The target is a MarR family transcriptional regulator.

Target sequence: MRLTSHDLRELKILKYYRLTRKWACKTYGLTDAELELLIFLDCQNRFTRQEFIDGTYTMSWDKNRWEKLRREGWIEVWRQRNRTTIKYTVYKTSMKCSQIISRIYRILLGEEDLPTSERSIFYNNKTYTDKVFNKAIDDMIKDPTR

Starting minibinder sequence: HHYSPEEQAEILDMFRSAVTLIAAGIARERVKAAEAAGLDVEGVNTPREVFRRARRMARRMFRSMGIEVHDDHDDDH

Backbone model:
Amino acid sequence: MRLTSHDLRELKILKYYRLTRKWACKTYGLTDAELELLIFLDCQNRFTRQEFIDGTYTMSWDKNRWEKLRREGWIEVWRQRNRTTIKYTVYKTSMKCSQIISRIYRILLGEEDLPTSERSIFYNNKTYTDKVFNKAIDDMIKDPTR
Amino acid sequence: HHYSPEEQAEILDMFRSAVTLIAAGIARERVKAAEAAGLDVEGVNTPREVFRRARRMARRMFRSMGIEVHDDHDDDH
């Protein structure tokens, strides 16, 4: 099932979104804001730096966020364009980024499970927090309404 | 119906997430429609307009669950 703007009415996607987001951020080294910005930008297909700035939910600029996402290979140059006398760069999300976001969607739609047991990033079980997340993942996988 | 500060923060986080996911869905649908029509996809989405729509839709969805959300972007309505 493809995610659309009206799929959220059933709230199935939101029930486990925060758990999946926390897993993804820990796994891929992103903050919540970075991941959510990338989710939006991946759907843009192509974007300029100004559209990146405008795409933040808070509308705030963070030069360090841009530099990190570029340096770590989440966003890459697609090509340079001329419109009139002004040159500008058009960007895209990388293949790595698009594959990770597609995986997040498959997990949220019940087509793939979060890693469990030894494959869980929380498997170490050194903290109470890790135990809470591992139980939440087990409960998510067993949820018959997913 | 009375929310602690922690519960209010969680509601706002869920609302922001819903807005993001709805905005992504709108943007994807518009890009796909442009591609199907053989049109250039650059400029198909204006982020401000897409997020304004997404906030409106998310607010309706939360209200249908009995949750009234107030965020710093309410002046778009």

All structures and effects on binding described here are computed predictions, not laboratory measurements.

## Variant 1: position 17

The substitution S17->K, in the binder's first helix, is predicted to weaken binding greatly. Serine lies against target Y17 and hydrogen-bonds to target R21 and E36, whereas the lysine variant cannot be placed reliably. A long, positive side chain probably fits poorly so near R21. The starting sequence remains the working design.

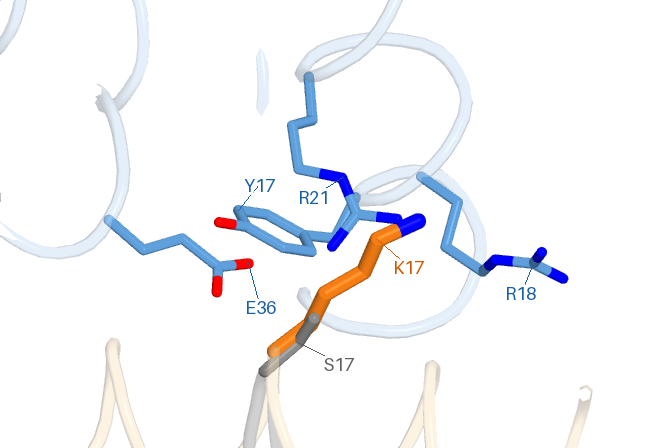
S17->K is overlaid on the earlier pose, with the old side chain gray, the new one orange, and target Y17, R18, R21 and E36 blue. Only one of the repeated predictions is pictured each time, with dashes for its possible hydrogen bonds; only those that persist from model to model count as bonds in the text.

## Variant 2: position 32

K32->E, also in helix 1, is predicted to be harmless but brings no gain. Neither side chain touches the target consistently. Elsewhere, binder R28 approaches the like-charged target R2, and binder R16, R55 and D71 lose contact with target Y57. The working design keeps K32.

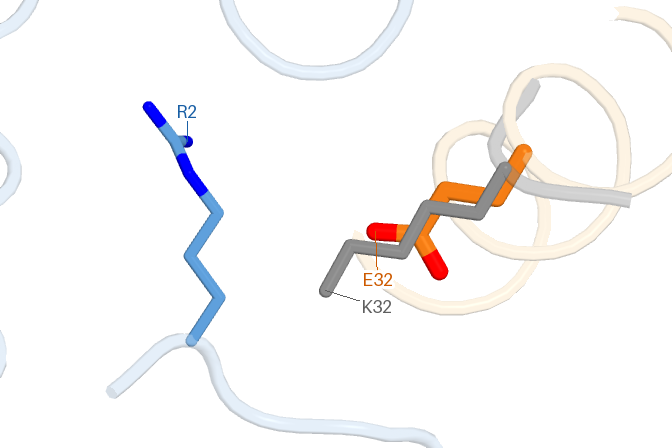
K32->E is shown with target R2.

## Variant 3: positions 22, 23 and 48

The combination I22->S/A23->M/R48->I is strongly disfavored by the calculation. Beforehand, I22 and A23 in helix 1 rest on target L8 and F40 respectively, while R48 in helix 2 has no steady partner. Afterward, no dependable complex emerges. Lost hydrophobic packing or crowding near F40 could be responsible, but the effects cannot be separated. None of the three is kept.

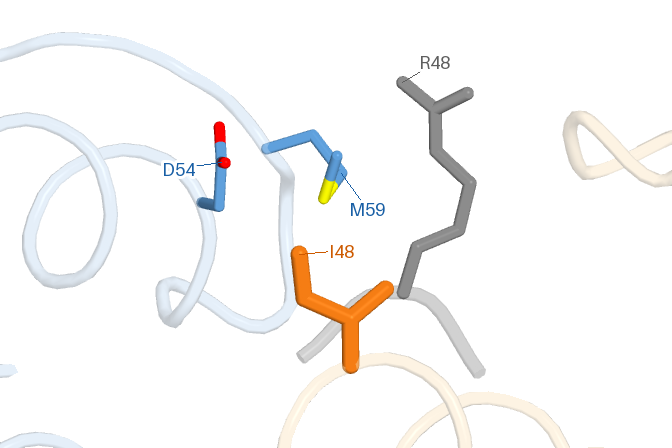
R48->I is overlaid on the earlier pose with target D54 and M59.

## Variant 4: positions 13, 25 and 46

Together, D13->N/G25->E/T46->N are predicted to boost binding greatly. In helix 1, position 13 trades salt bridges with target R18 and R21 for simple packing against R18, and E25 reaches target L3, where glycine had no lasting contact. Loop position 46 has no steady partner in either form. Binder A27 also gains contact with target F40, while binder S17 loses its hydrogen bonds.

The added reach toward the target's N-terminus is a plausible benefit, although no substitution is tested alone. All three enter the working design.

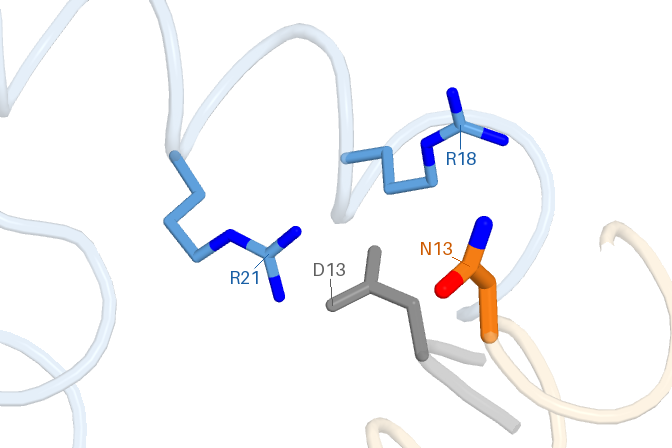
D13->N is shown with target R18 and R21.

## Variant 5: position 23

A23->D is predicted to destabilize the complex severely. The helix 1 alanine only grazes target F40, yet with aspartate the binder finds no convincing position. Placing a carboxylate beside an aromatic ring likely strips away water without supplying a polar partner, so even a light contact can restrict the choice of residue. A23 stays.

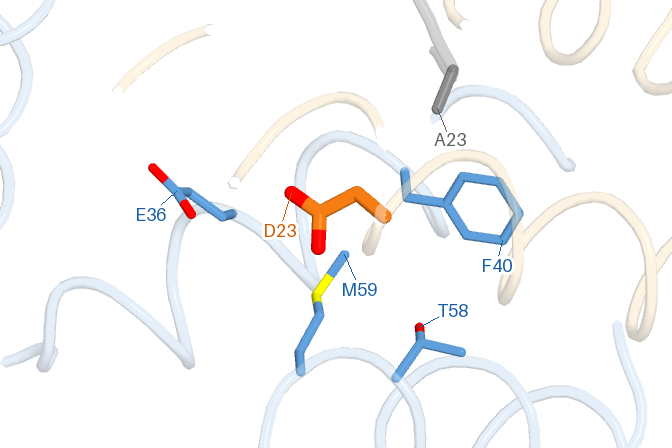
A23->D is overlaid on the earlier pose with target E36, F40, T58 and M59.

## Variant 6: positions 40, 42 and 61

D40->H/E42->M/M61->Y is predicted to diminish binding. In the binder's loop, D40 and E42 both form salt bridges with target R81 and R83, and E42 hydrogen-bonds to target Y88. H40 merely brushes R81, and M42 offers only packing, against target R46, F47 and V90. In helix 2, position 61 keeps target L8 but exchanges R9 for L11.

Removing both acids from an arginine-rich patch is the likeliest cost, though the tyrosine may contribute. The working design is unchanged.

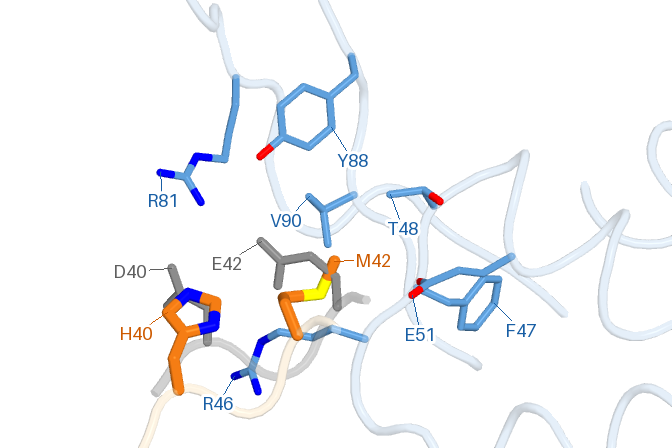
E42->M and D40->H are shown with target residues including R46, F47, R81, Y88 and V90.

## Variant 7: position 27

A27->V is predicted to leave binding about the same. Alanine touches target F40 from helix 1, and valine extends this to target C43 and Q44, while binder D40 stops packing against target R81. There appears to be room for a larger group, but extra contact need not bring extra stability. Alanine is retained.

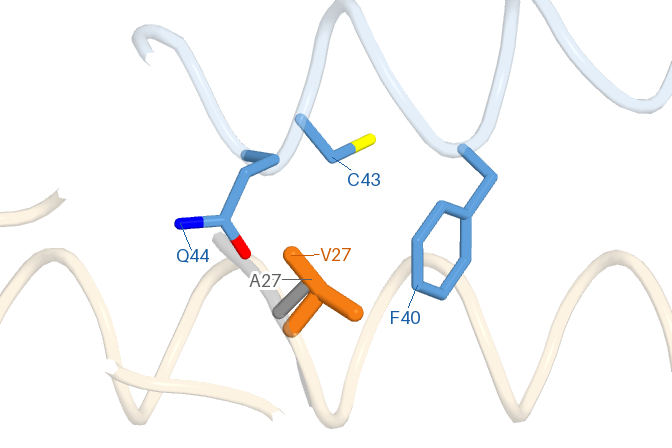
A27->V is shown with target F40, C43 and Q44.

## Variant 8: position 31

V31->S, in helix 1, is predicted to strengthen binding. Valine simply rests against target Q44; serine keeps that contact and adds a hydrogen bond to the Q44 backbone. Binder M14 and A27 gain packing against target L14 and Q44 respectively, although other contacts lapse, including the salt bridge from binder E42 to target R83.

A small hydroxyl-bearing residue seems well suited to this accessible stretch of backbone. S31 joins the working design.

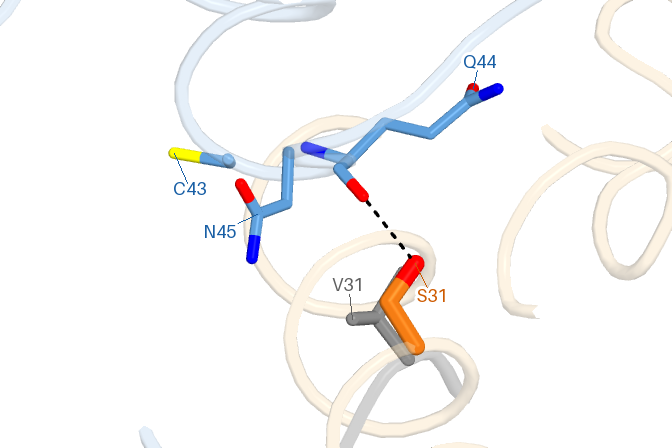
V31->S is shown with target C43, Q44 and N45.

## Variant 9: position 57

The calculation neither favors nor disfavors M57->E. In the working design this helix 2 methionine makes no persistent target contact, and glutamate makes none either, which may explain why a charge is tolerated. Binder M14 loses its contact with target L14 at no evident cost. The substitution is not adopted.

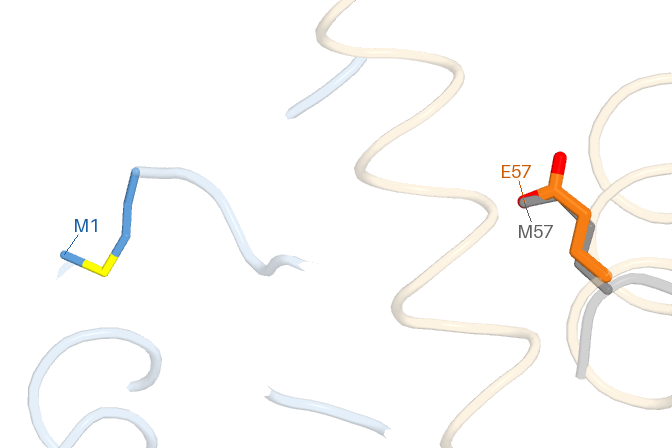
M57->E is shown with target M1.

## Variant 10: position 25

E25->Y is predicted to be very harmful. Glutamate lies against target M1 and L3, but the tyrosine variant has no trustworthy bound arrangement. The target's N-terminal segment may suit a flexible acid better than a rigid, neutral ring. E25 remains.

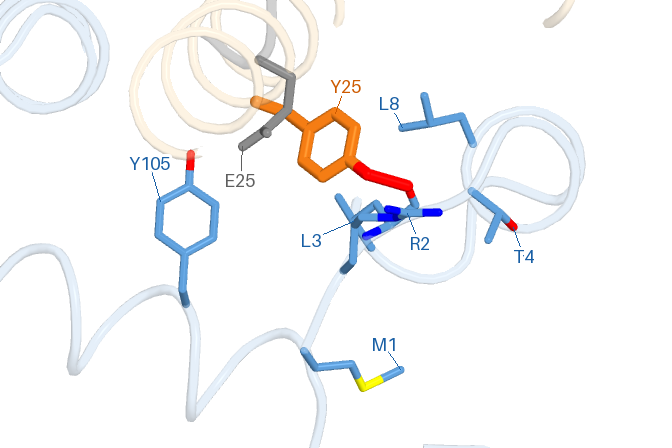
E25->Y is shown with target M1, R2, L3, T4, L8 and Y105.

## Variant 11: position 21

With L21->K, binding is predicted to diminish sharply. This helix 1 leucine nestles against target L8 and Y17, and lysine leaves the binder's placement unresolved. The probable cause is the cost of burying a charge in a hydrophobic patch. The working design keeps leucine.

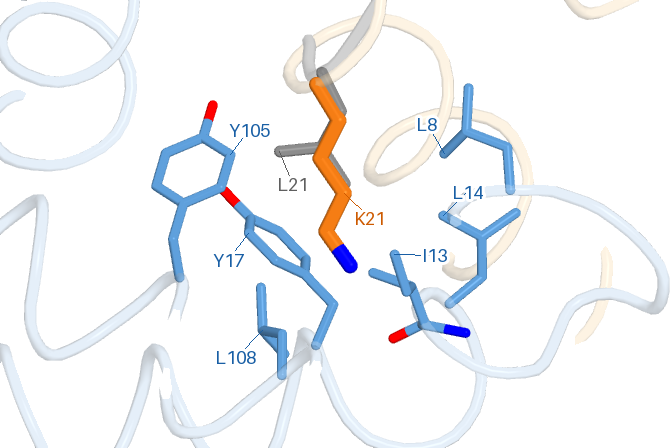
L21->K is overlaid on the earlier pose with target residues including L8, I13, L14 and Y17.

## Variant 12: position 25

E25->T is predicted to weaken binding greatly. In place of glutamate's contacts with target M1 and L3, threonine touches target I13 and hydrogen-bonds to target Y105 through both side chain and backbone. The binder shifts: its S17 regains hydrogen bonds to target R21 and E36, but its A24 and A27 leave target C43 and F40.

The new hydrogen bonds apparently cannot repay the displaced packing. Glutamate, which combines reach with negative charge, is retained.

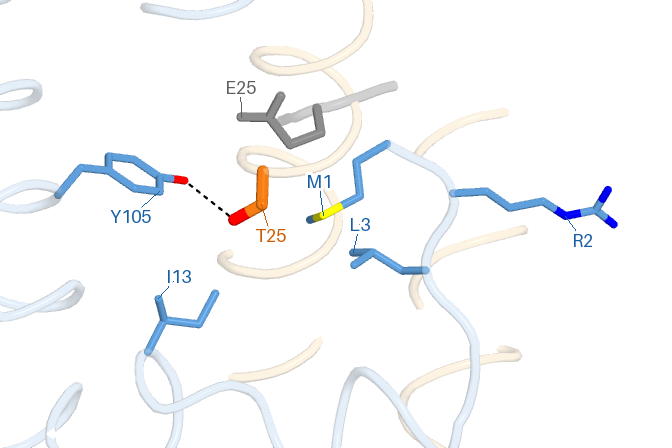
E25->T is shown with target M1, R2, L3, I13 and Y105.

## Variant 13: position 41

The loop substitution V41->N is strongly disfavored by the calculation. Asparagine preserves valine's contact with target R46 and adds a hydrogen bond to the backbone of target Q44, while neighboring binder E42 loses contact with target F47. These modest changes do not explain so large a penalty. V41 stays.

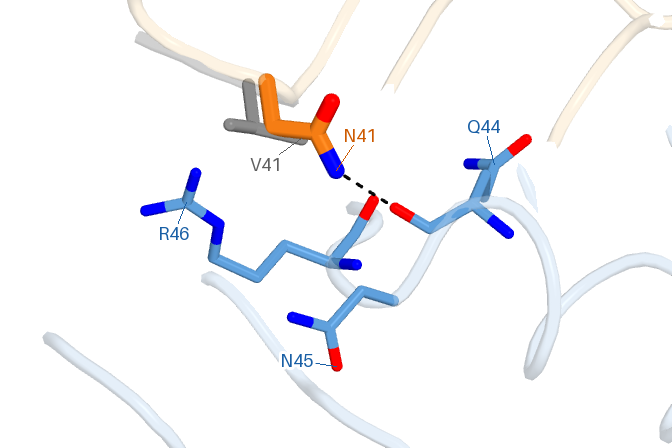
V41->N is shown with target Q44, N45 and R46.

## Variant 14: positions 17, 28 and 55

S17->V/R28->W/R55->L is predicted to destabilize the complex severely. Locally, V17 still meets target Y17, W28 keeps target C43 and adds R2, and L55 reaches target Y57, where arginine had no steady contact. However, binder T20, L21 and A27 lose their respective contacts with target E36, Y17 and F40.

Added bulk may disturb how helix 1 sits, but no single substitution can be blamed. The set is discarded.

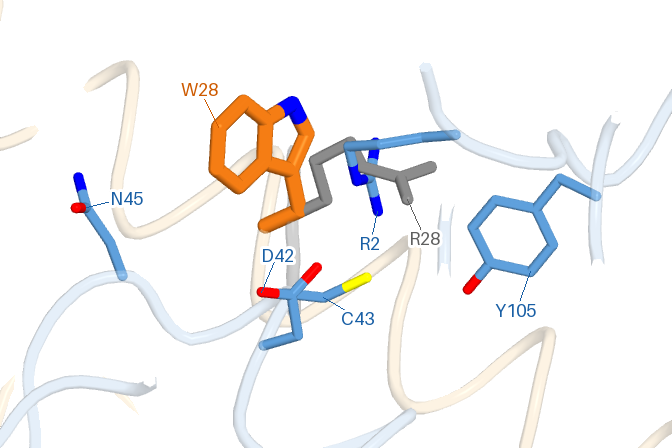
R28->W is shown with target R2, D42, C43, N45 and Y105.

## Variant 15: positions 10, 21 and 31

The helix 1 combination E10->R/L21->V/S31->L is predicted to be very harmful, and it yields no reliable bound structure. E10 has no regular partner to lose, but L21 contacts target L8 and Y17, and S31 bonds to the backbone of target Q44. Valine has less reach than leucine, and leucine lacks serine's hydroxyl, so either loss could matter. Nothing is carried forward.

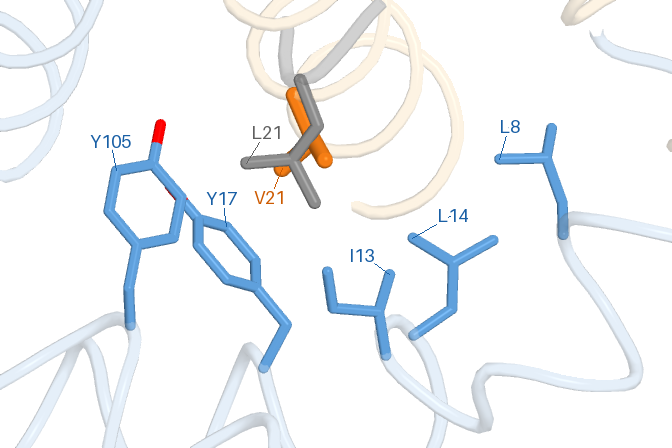
L21->V is shown with target L8, I13, L14, Y17 and Y105.

## Variant 16: positions 42, 51 and 55

E42->W/F51->I/R55->K is predicted to diminish binding greatly. In the working design, E42 lies among target F47, T48 and V90 while pairing with R81 and Y88. Binder F51 touches target F40 and Y57, and binder R55 has no stable contact.

The variant's placement is too uncertain to reveal new contacts. Losing the glutamate's network is a reasonable explanation, consistent with variant 6, though neither variant isolates it. The working design stands.

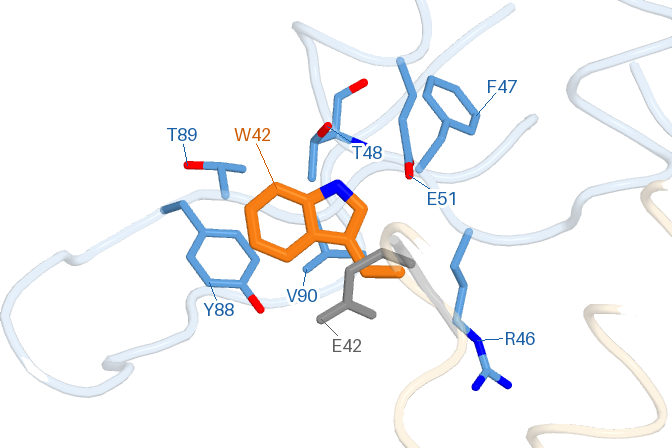
E42->W is overlaid on the earlier pose with target residues including F47, T48, Y88 and V90.

## Variant 17: position 20

T20->F, in helix 1, is predicted to stabilize the complex. Threonine touches only target E36, whereas phenylalanine spans target Y17, E36 and I39. Binder E25 also gains a hydrogen bond to the backbone of target R2, and binder E29 meets target M1. A few contacts disappear, including that of binder F51 with target Y57.

The ring probably covers nonpolar surface that threonine cannot reach. F20 enters the working design.

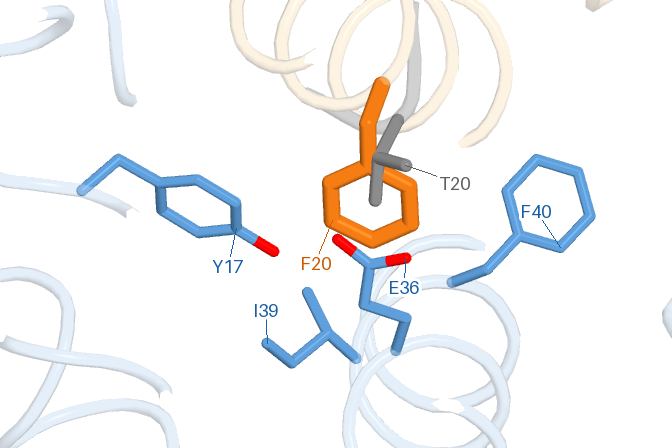
T20->F is shown with target Y17, E36, I39 and F40.

## Variant 18: positions 17, 20 and 48

S17->K/F20->L/R48->M is heavily disfavored by the calculation. Before the change, S17 meets target Y17, F20 covers target Y17, E36 and I39, and R48 now rests on target Y57. No credible pose remains afterward. Lysine at position 17, strongly disfavored alone in variant 1, may suffice to explain this, so the other two substitutions cannot be judged. None is kept.

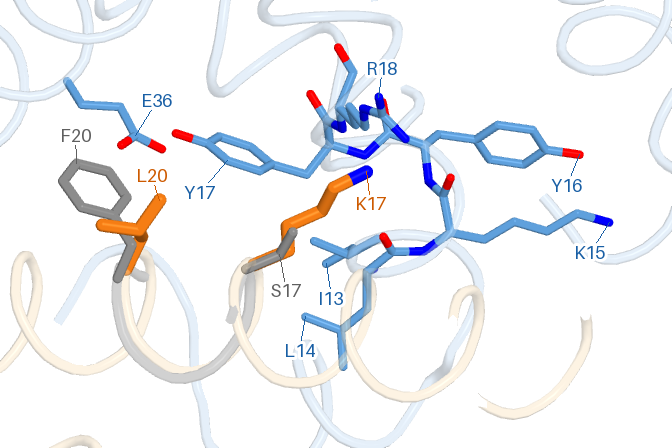
F20->L and S17->K are overlaid on the earlier pose with target residues including L14, Y17, R18 and E36.

## The final design and what the target favors

The best design overall is variant 17, which carries D13->N/T20->F/G25->E/V31->S/T46->N and is predicted to bind far more strongly than the starting sequence.

Final sequence: HHYSPEEQAEILNMFRSAVFLIAAEIARERSKAAEAAGLDVEGVNNPREVFRRARRMARRMFRSMGIEVHDDHDDDH

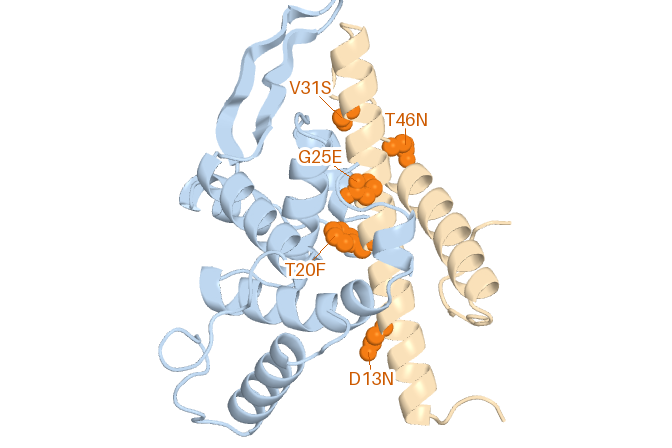
The final complex shows the target in pale blue, the binder in pale orange, and side chains that differ from the start as orange spheres.

The predictions favor a hydrophobic face on binder helix 1, with an aromatic ring at position 20 against target Y17 and I39, and L21 and I22 against target L8. From helix 2, P47, V50 and F51 cover target F40, while M61, F62 and M65 meet target L8, L14 and L11, although none of these binder residues is varied alone.

Around this core, the predictions favor well-placed polar groups: glutamate at binder position 25 for the backbone of target R2 and L3, serine at 31 for the backbone of target Q44, and acids at 40 and 42, flanking V41, for the patch containing target R81 and R83.

Binder positions 32 and 57 tolerate glutamate, and 27 tolerates valine, without predicted gain. The calculations argue for keeping a small residue at 17 and for avoiding lysine at 17 or 21, aspartate at 23, tyrosine or threonine at 25, and asparagine at 41.